User: The target is a MerR family transcriptional regulator from an unclassified Phylobacterium-like soil-type sequence entry, listed under Phenylobacterium.
Target sequence: MSASPEFSLTQLSRTYGVTPRAIRHYDDVGLIKPHRNRANRRRLDLAERDRLLFILRLREAGLGLGEISRIVAVGRRHGPSEQLARACDALSDRIVDLECALPPKPASVEAAVSVLKALETEMAA
Starting nanobody, numbered sequentially: DVQLQASGGGSVQAGGSLRLSCVASQNDVFRYLAGWYRQVPGSQRERVALITIRKINYAGSVEGRFTISRDNAKNSIYLQMNNLKPEDSAVYYCRAWYQGTYWGQGTQVTVSS

Predicted structure:
Amino acid sequence: MSASPEFSLTQLSRTYGVTPRAIRHYDDVGLIKPHRNRANRRRLDLAERDRLLFILRLREAGLGLGEISRIVAVGRRHGPSEQLARACDALSDRIVDLECALPPKPASVEAAVSVLKALETEMAA
Amino acid sequence: DVQLQASGGGSVQAGGSLRLSCVASQNDVFRYLAGWYRQVPGSQRERVALITIRKINYAGSVEGRFTISRDNAKNSIYLQMNNLKPEDSAVYYCRAWYQGTYWGQGTQVTVSS
């Protein structure tokens, strides 16, 4: 059997610091698509785990779930390169908004720039 | 240690043009987010232009007259300032987000009527 690895919500919560409730919410709103194993428990395969991690990085940069949903939808329709490009566009908009905010939010700008750098590096690889 | 060196300021009459330059001491300093700001004495430093990897943003007061650009090969950003007005008089600062926030030393722009 050469099945891809599968991840429980408890494993994901422990490893990545996201609550199981948040993961269930992302499932409820269609951002991730877990399956059920033989024991009738939610599992994420490798692709859905990677999508969860991508969602969490965009949340760290301060993107709202509505914008993240649009980015993920691009990824499902057009593939990972288009998803990364769309995410970089959204992060660029977010960075401008944060820098223009009154009062300024310098820690939030630095967080969003760090995520943008990480995604741009992945896109160039 | 990152250093930013701004240049190109000077005195011009209203309607004139200036081109500001800012050179960084290391590669990739301006790659992801960089900008130009300006300050008159007694006021807060205000944003003039931002450039990210994909987008450019201008303050409304300068849009259509100023153009920010970046040359990653020369570790430089520029501000082309056209149709200058007396209210554009300020010290202009370049800014980078790299491993922290860095500012240039400033370059004076003076526009006389």

Advisor: Every structure and binding effect here comes from a computational model, not from measurement.

User: The first design mutates the nanobody from N to D at position 57 and W to D at position 97. What happens?

Advisor: N57 rests on target V96, and W97 on target E99 and V109. The modelled interaction gets much weaker, with no reliable pose. Losing a large ring and adding acids near an acidic surface could both contribute.

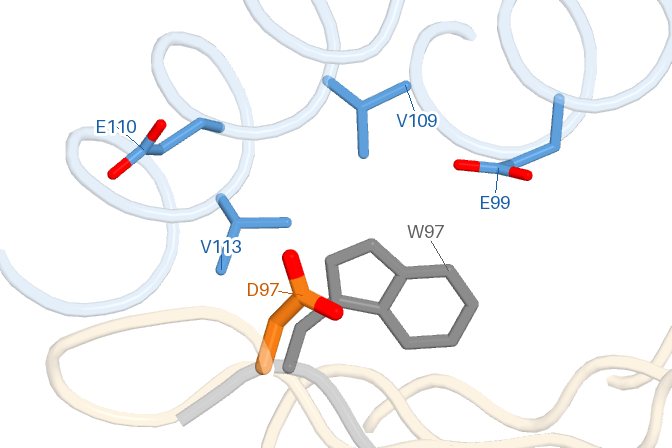
W to D at position 97 near target E99 and V109, with the old side chain gray, the new one orange and target residues blue. Here and below, any dashes link polar atoms that lie close in one sampled model; some don't hold up in repeat predictions, and the text doesn't count them.

User: What about Y to D at position 32 with L to I at position 50?

Advisor: Y32 lies against target K117 and E120, hydrogen bonding to the latter, while L50 touches target E99. Computed binding drops sharply, and the pose is uncertain. Repulsion from E120 or a poorly fitting branch at 50 might be responsible.

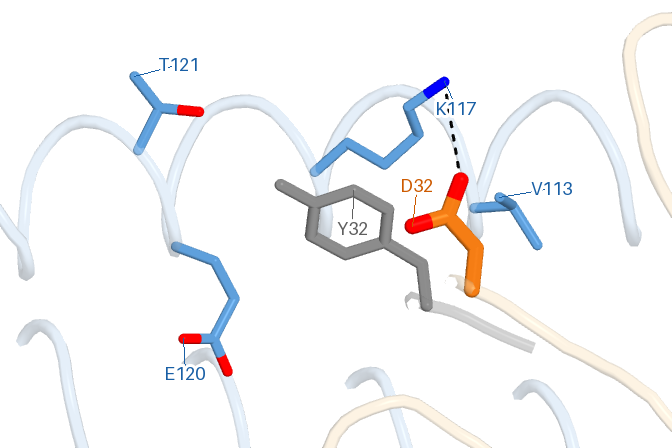
Y to D at position 32, by target K117 and E120.

User: And Y to N at position 32 with T to Q at position 52?

Advisor: Besides Y32's contacts, this involves T52's hydrogen bond to target S92. The pair is predicted to be harmful, leaving no dependable pose. Glutamine may be too long for position 52, though neither mutation is isolated.

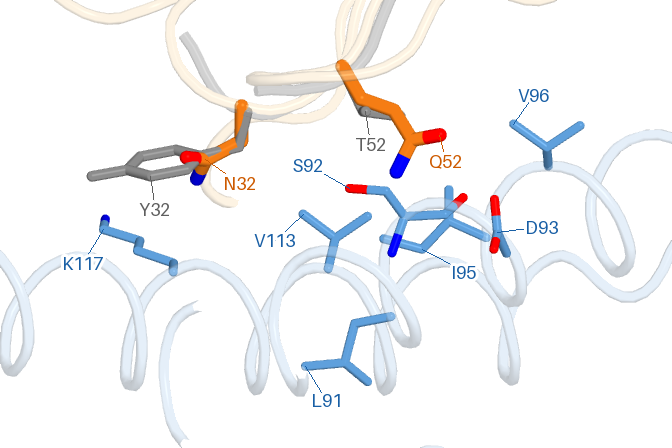
Y to N at 32 and T to Q at 52, overlaid on the template's pose near target S92 and K117.

User: Y to L at position 32 with L to H at position 33?

Advisor: Next to Y32, L33 contacts target I95 and V113. Computed binding falls steeply, and the model cannot settle on a placement. Polar histidine may suit that hydrophobic patch badly.

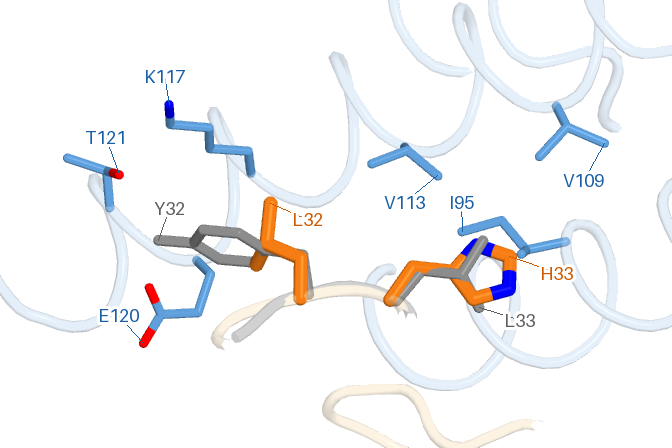
Y to L at 32 and L to H at 33, overlaid on the template's pose near target I95, V113 and K117.

User: L to M at position 50 with R to G at position 54?

Advisor: L50 meets target E99; R54 lies along target A85, C88 and D89, forming a salt bridge with D89. The modelled interaction becomes far weaker, without a trustworthy pose. Glycine cannot form that bridge and may loosen CDR2, but methionine could also matter.

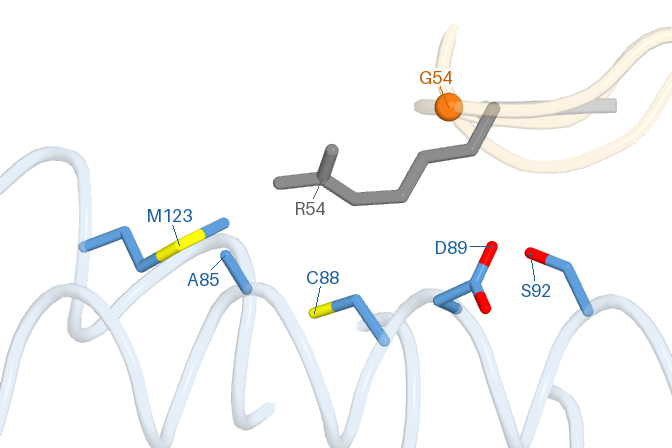
R to G at position 54, by target C88 and D89.

User: N to S at position 57, alone?

Advisor: N57 sits against target V96. The mutation is predicted to be harmless, with no gain, so the template stays. Serine keeps that contact, suggesting the amide is dispensable.

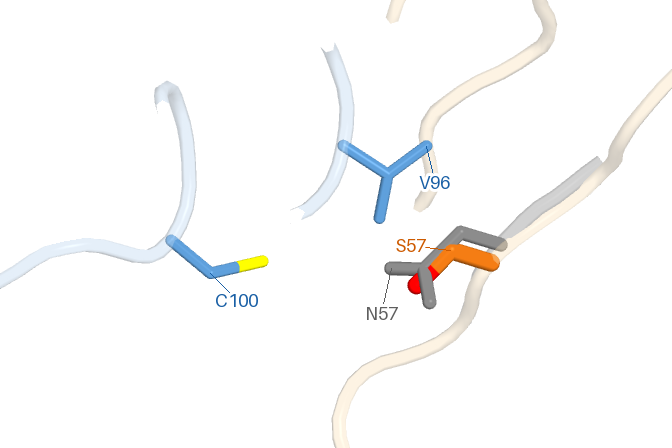
N to S at position 57, by target V96.

User: R to E at position 31 with T to I at position 101?

Advisor: R31 grazes target E120, and T101 hydrogen bonds to target E110. Computed binding goes down. E31 makes no lasting contact, and I101 only brushes target P106. The lost hydroxyl and an acid near E120 are both plausible causes.

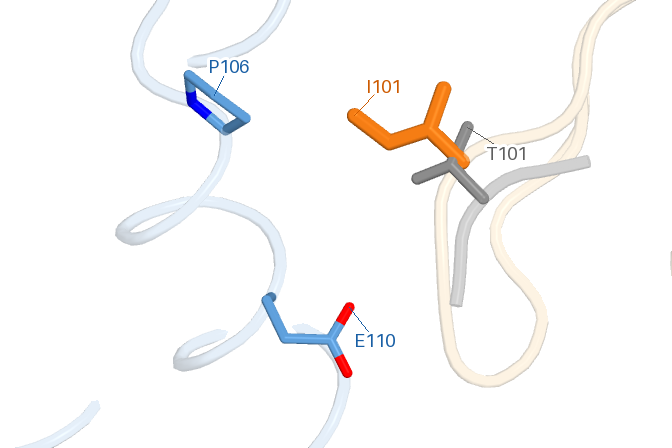
T to I at position 101, by target P106 and E110.

User: T to V at position 52?

Advisor: T52 touches target S92 and hydrogen bonds to it. The modelled interaction gets stronger, and this becomes the template. Valine keeps touching S92 and adds target I95, so a nonpolar group of similar size apparently suits this spot better than a hydroxyl. Binder K55 also gains a salt bridge to target D89, and W97 a hydrogen bond to target E110.

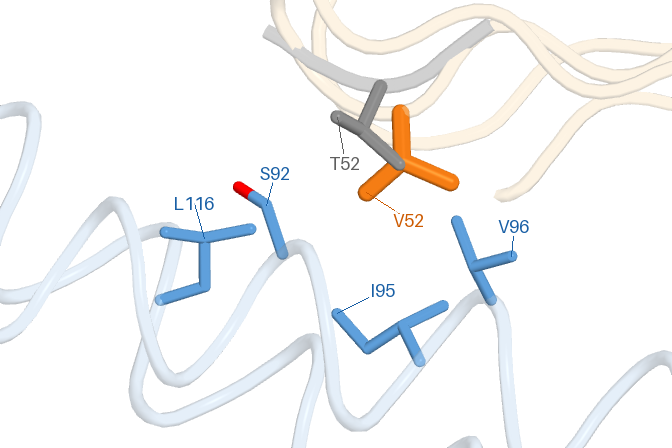
T to V at position 52, by target S92 and I95.

User: R to N at position 95 on that template?

Advisor: Binder R95, in CDR3, forms a salt bridge with target E99. The mutation is predicted to be very harmful. Short, neutral asparagine has no stable contact, and both W97 and T101 lose their hydrogen bonds to target E110. The bridge probably helps position the whole loop.

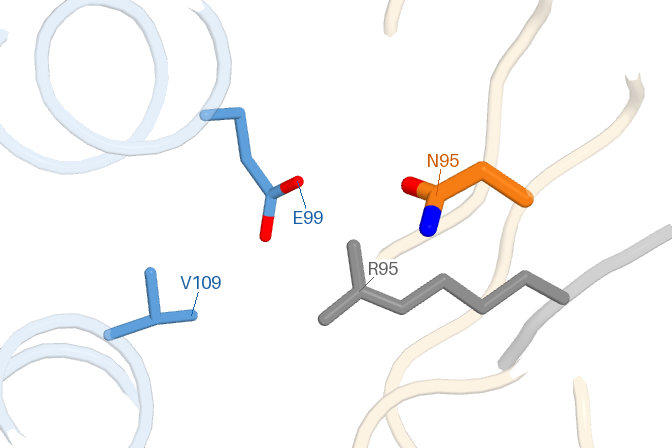
R to N at position 95, by target E99.

User: R to N at position 95 together with W to N at position 97?

Advisor: Alongside R95's bridge, W97 now covers target E110, V113, S114 and K117. Computed binding goes far down, with no credible pose. Since the mutation at 95 is so costly alone, tryptophan's share is unclear.

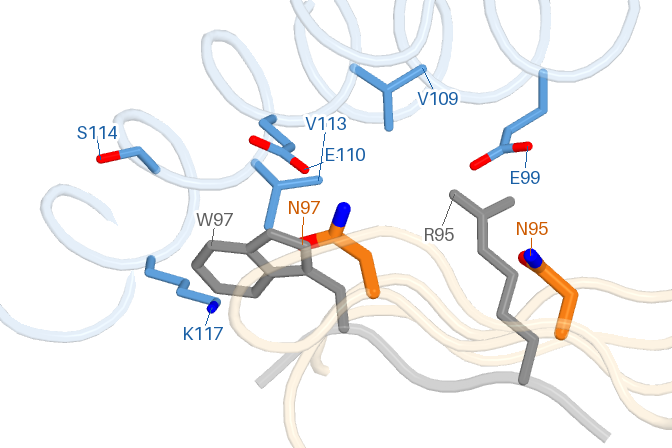
R to N at 95 and W to N at 97, by target E99, E110 and V113.

User: R to H at position 95?

Advisor: This again replaces the partner of target E99. The modelled interaction gets weaker. Histidine hydrogen bonds to E99, but the binder's bonds to target E110 disappear. It likely lacks arginine's reach and dependable charge.

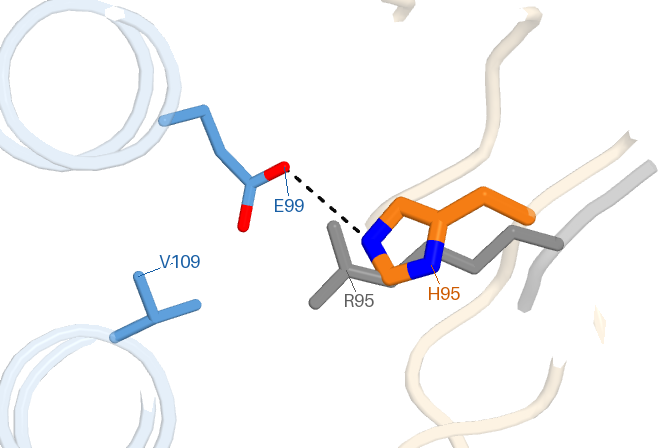
R to H at position 95, by target E99.

User: L to A at position 33 with Q to D at position 99?

Advisor: In this template, L33 only skims target I95, E99, V109 and V113, and binder Q99 skims target K117. Computed binding goes up, and both mutations carry forward. A33 lightly touches V113 and D99 lightly touches K117, while W97 shifts from target E110 and S114 onto E99 and V109. Alanine may make room for the ring, or aspartate may attract K117; their effects cannot be separated.

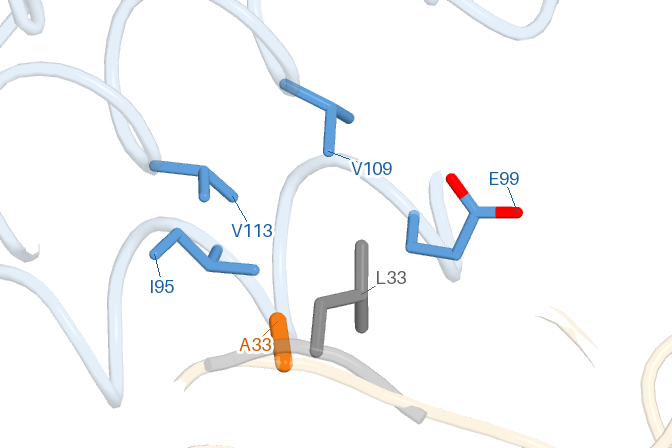
L to A at position 33, by target I95, V109 and V113.

User: I to T at position 53 with R to H at position 95?

Advisor: I53 leans on target L116 and E120, and R95 pairs with target E99. Together these mutations are predicted to be harmful. T53 keeps its neighbours and adds a hydrogen bond to target S92, but H95 has no persistent contact. Histidine's earlier result makes it the likelier cause.

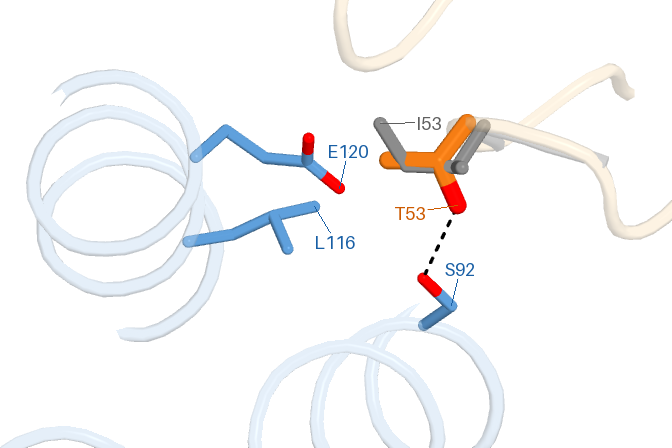
I to T at position 53, by target S92, L116 and E120.

User: I to L at position 53 with K to R at position 55?

Advisor: I53 contacts target L116 and E120; K55 touches target S92 and bridges to D89 and D93. The modelled interaction gets stronger, making this the template. L53 keeps the same partners, R55 bridges to D93 and rests on target V96, and binder R31 gains a salt bridge to E120. The fit may be closer, though neither mutation can be credited alone.

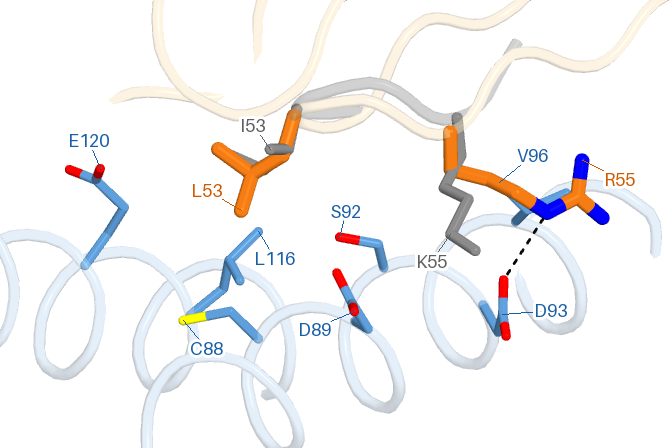
I to L at 53 and K to R at 55, by target D93, V96, L116 and E120.

User: Y to A at position 32?

Advisor: Y32 lies on target K117 and E120. Computed binding is essentially unchanged, and the template keeps tyrosine. Alanine still touches K117, as does the backbone of binder Y98 through a new hydrogen bond. The ring seems dispensable here, so the earlier losses involving position 32 may reflect the replacements chosen or their companion mutations.

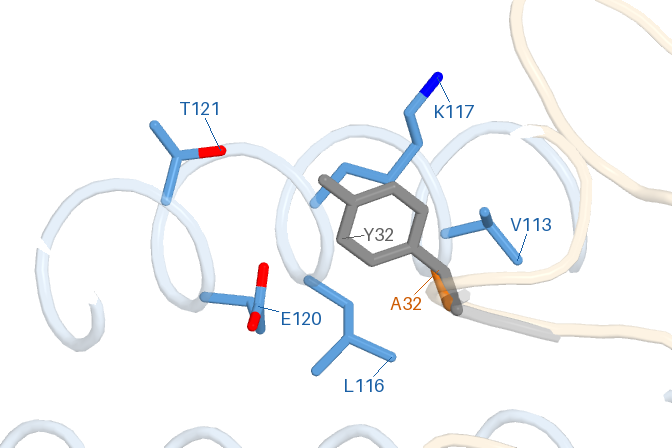
Y to A at position 32, by target K117 and E120.

User: R to N at position 31 with L to W at position 50?

Advisor: R31 bridges to target E120, and L50 sits on target V96 and E99. The pair is predicted to be severely harmful, and no convincing pose emerges. Asparagine removes a charge, and tryptophan may crowd the target's helix.

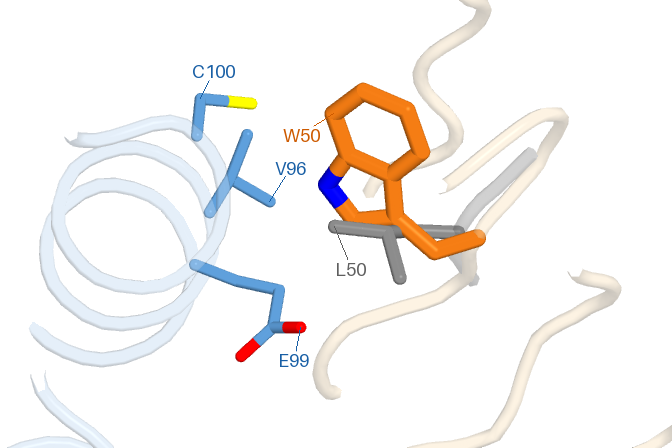
L to W at position 50, overlaid on the template's pose near target V96 and E99.

User: A to T at position 33 with R to E at position 54?

Advisor: A33 just reaches target V113, and R54 bridges to target D89. The modelled interaction gets much weaker. T33 grazes target I95, V113 and L116, while E54 holds no contact, although binder R55 picks up D89. Charge repulsion is a likely reason, but threonine's bulk may contribute.

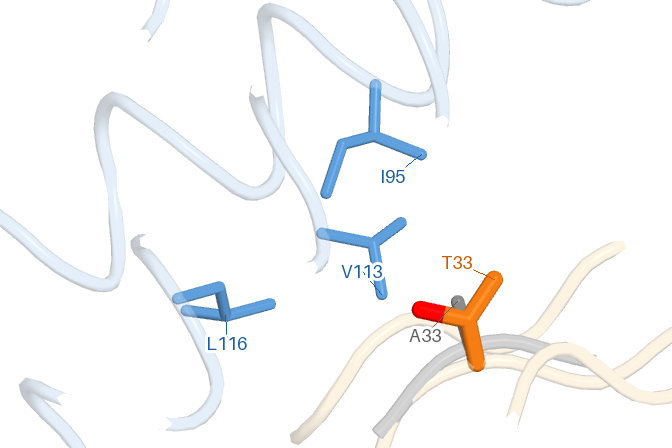
A to T at position 33, by target I95, V113 and L116.

User: Which design comes out best, and what does this target want?

Advisor: The best has A33, V52, L53, R55 and D99, with computed binding far above the start and a confidently modelled interface.
Final sequence: DVQLQASGGGSVQAGGSLRLSCVASQNDVFRYAAGWYRQVPGSQRERVALIVLRRINYAGSVEGRFTISRDNAKNSIYLQMNNLKPEDSAVYYCRAWYDGTYWGQGTQVTVSS

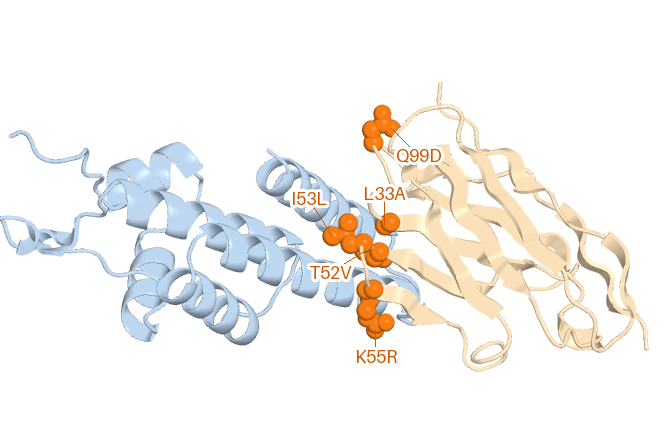
The final complex, with the target pale blue, the binder pale orange and mutated side chains as orange spheres.

The predictions favor positive charges facing the target's acidic helices: binder R95 to E99, R54 to D89, R55 to D93 and R31 to E120. Of these, only R95 is tested alone, and both replacements lower computed binding.

Between those charges, they favor nonpolar side chains: binder V52 on target S92, I95 and V96, L50 on V96, L53 on L116, and W97 on V109 and V113, perhaps aided by a small residue at 33. Binder Y37 and T101 add hydrogen bonds to target E99 and E110. Alanine at 32 and serine at 57 are each tolerated.

The predictions argue against losing R95 and, less certainly because the mutations come in pairs, against acids at 31, 32, 54, 57 or 97, replacing L50 or W97, and larger polar residues at 33 or 52.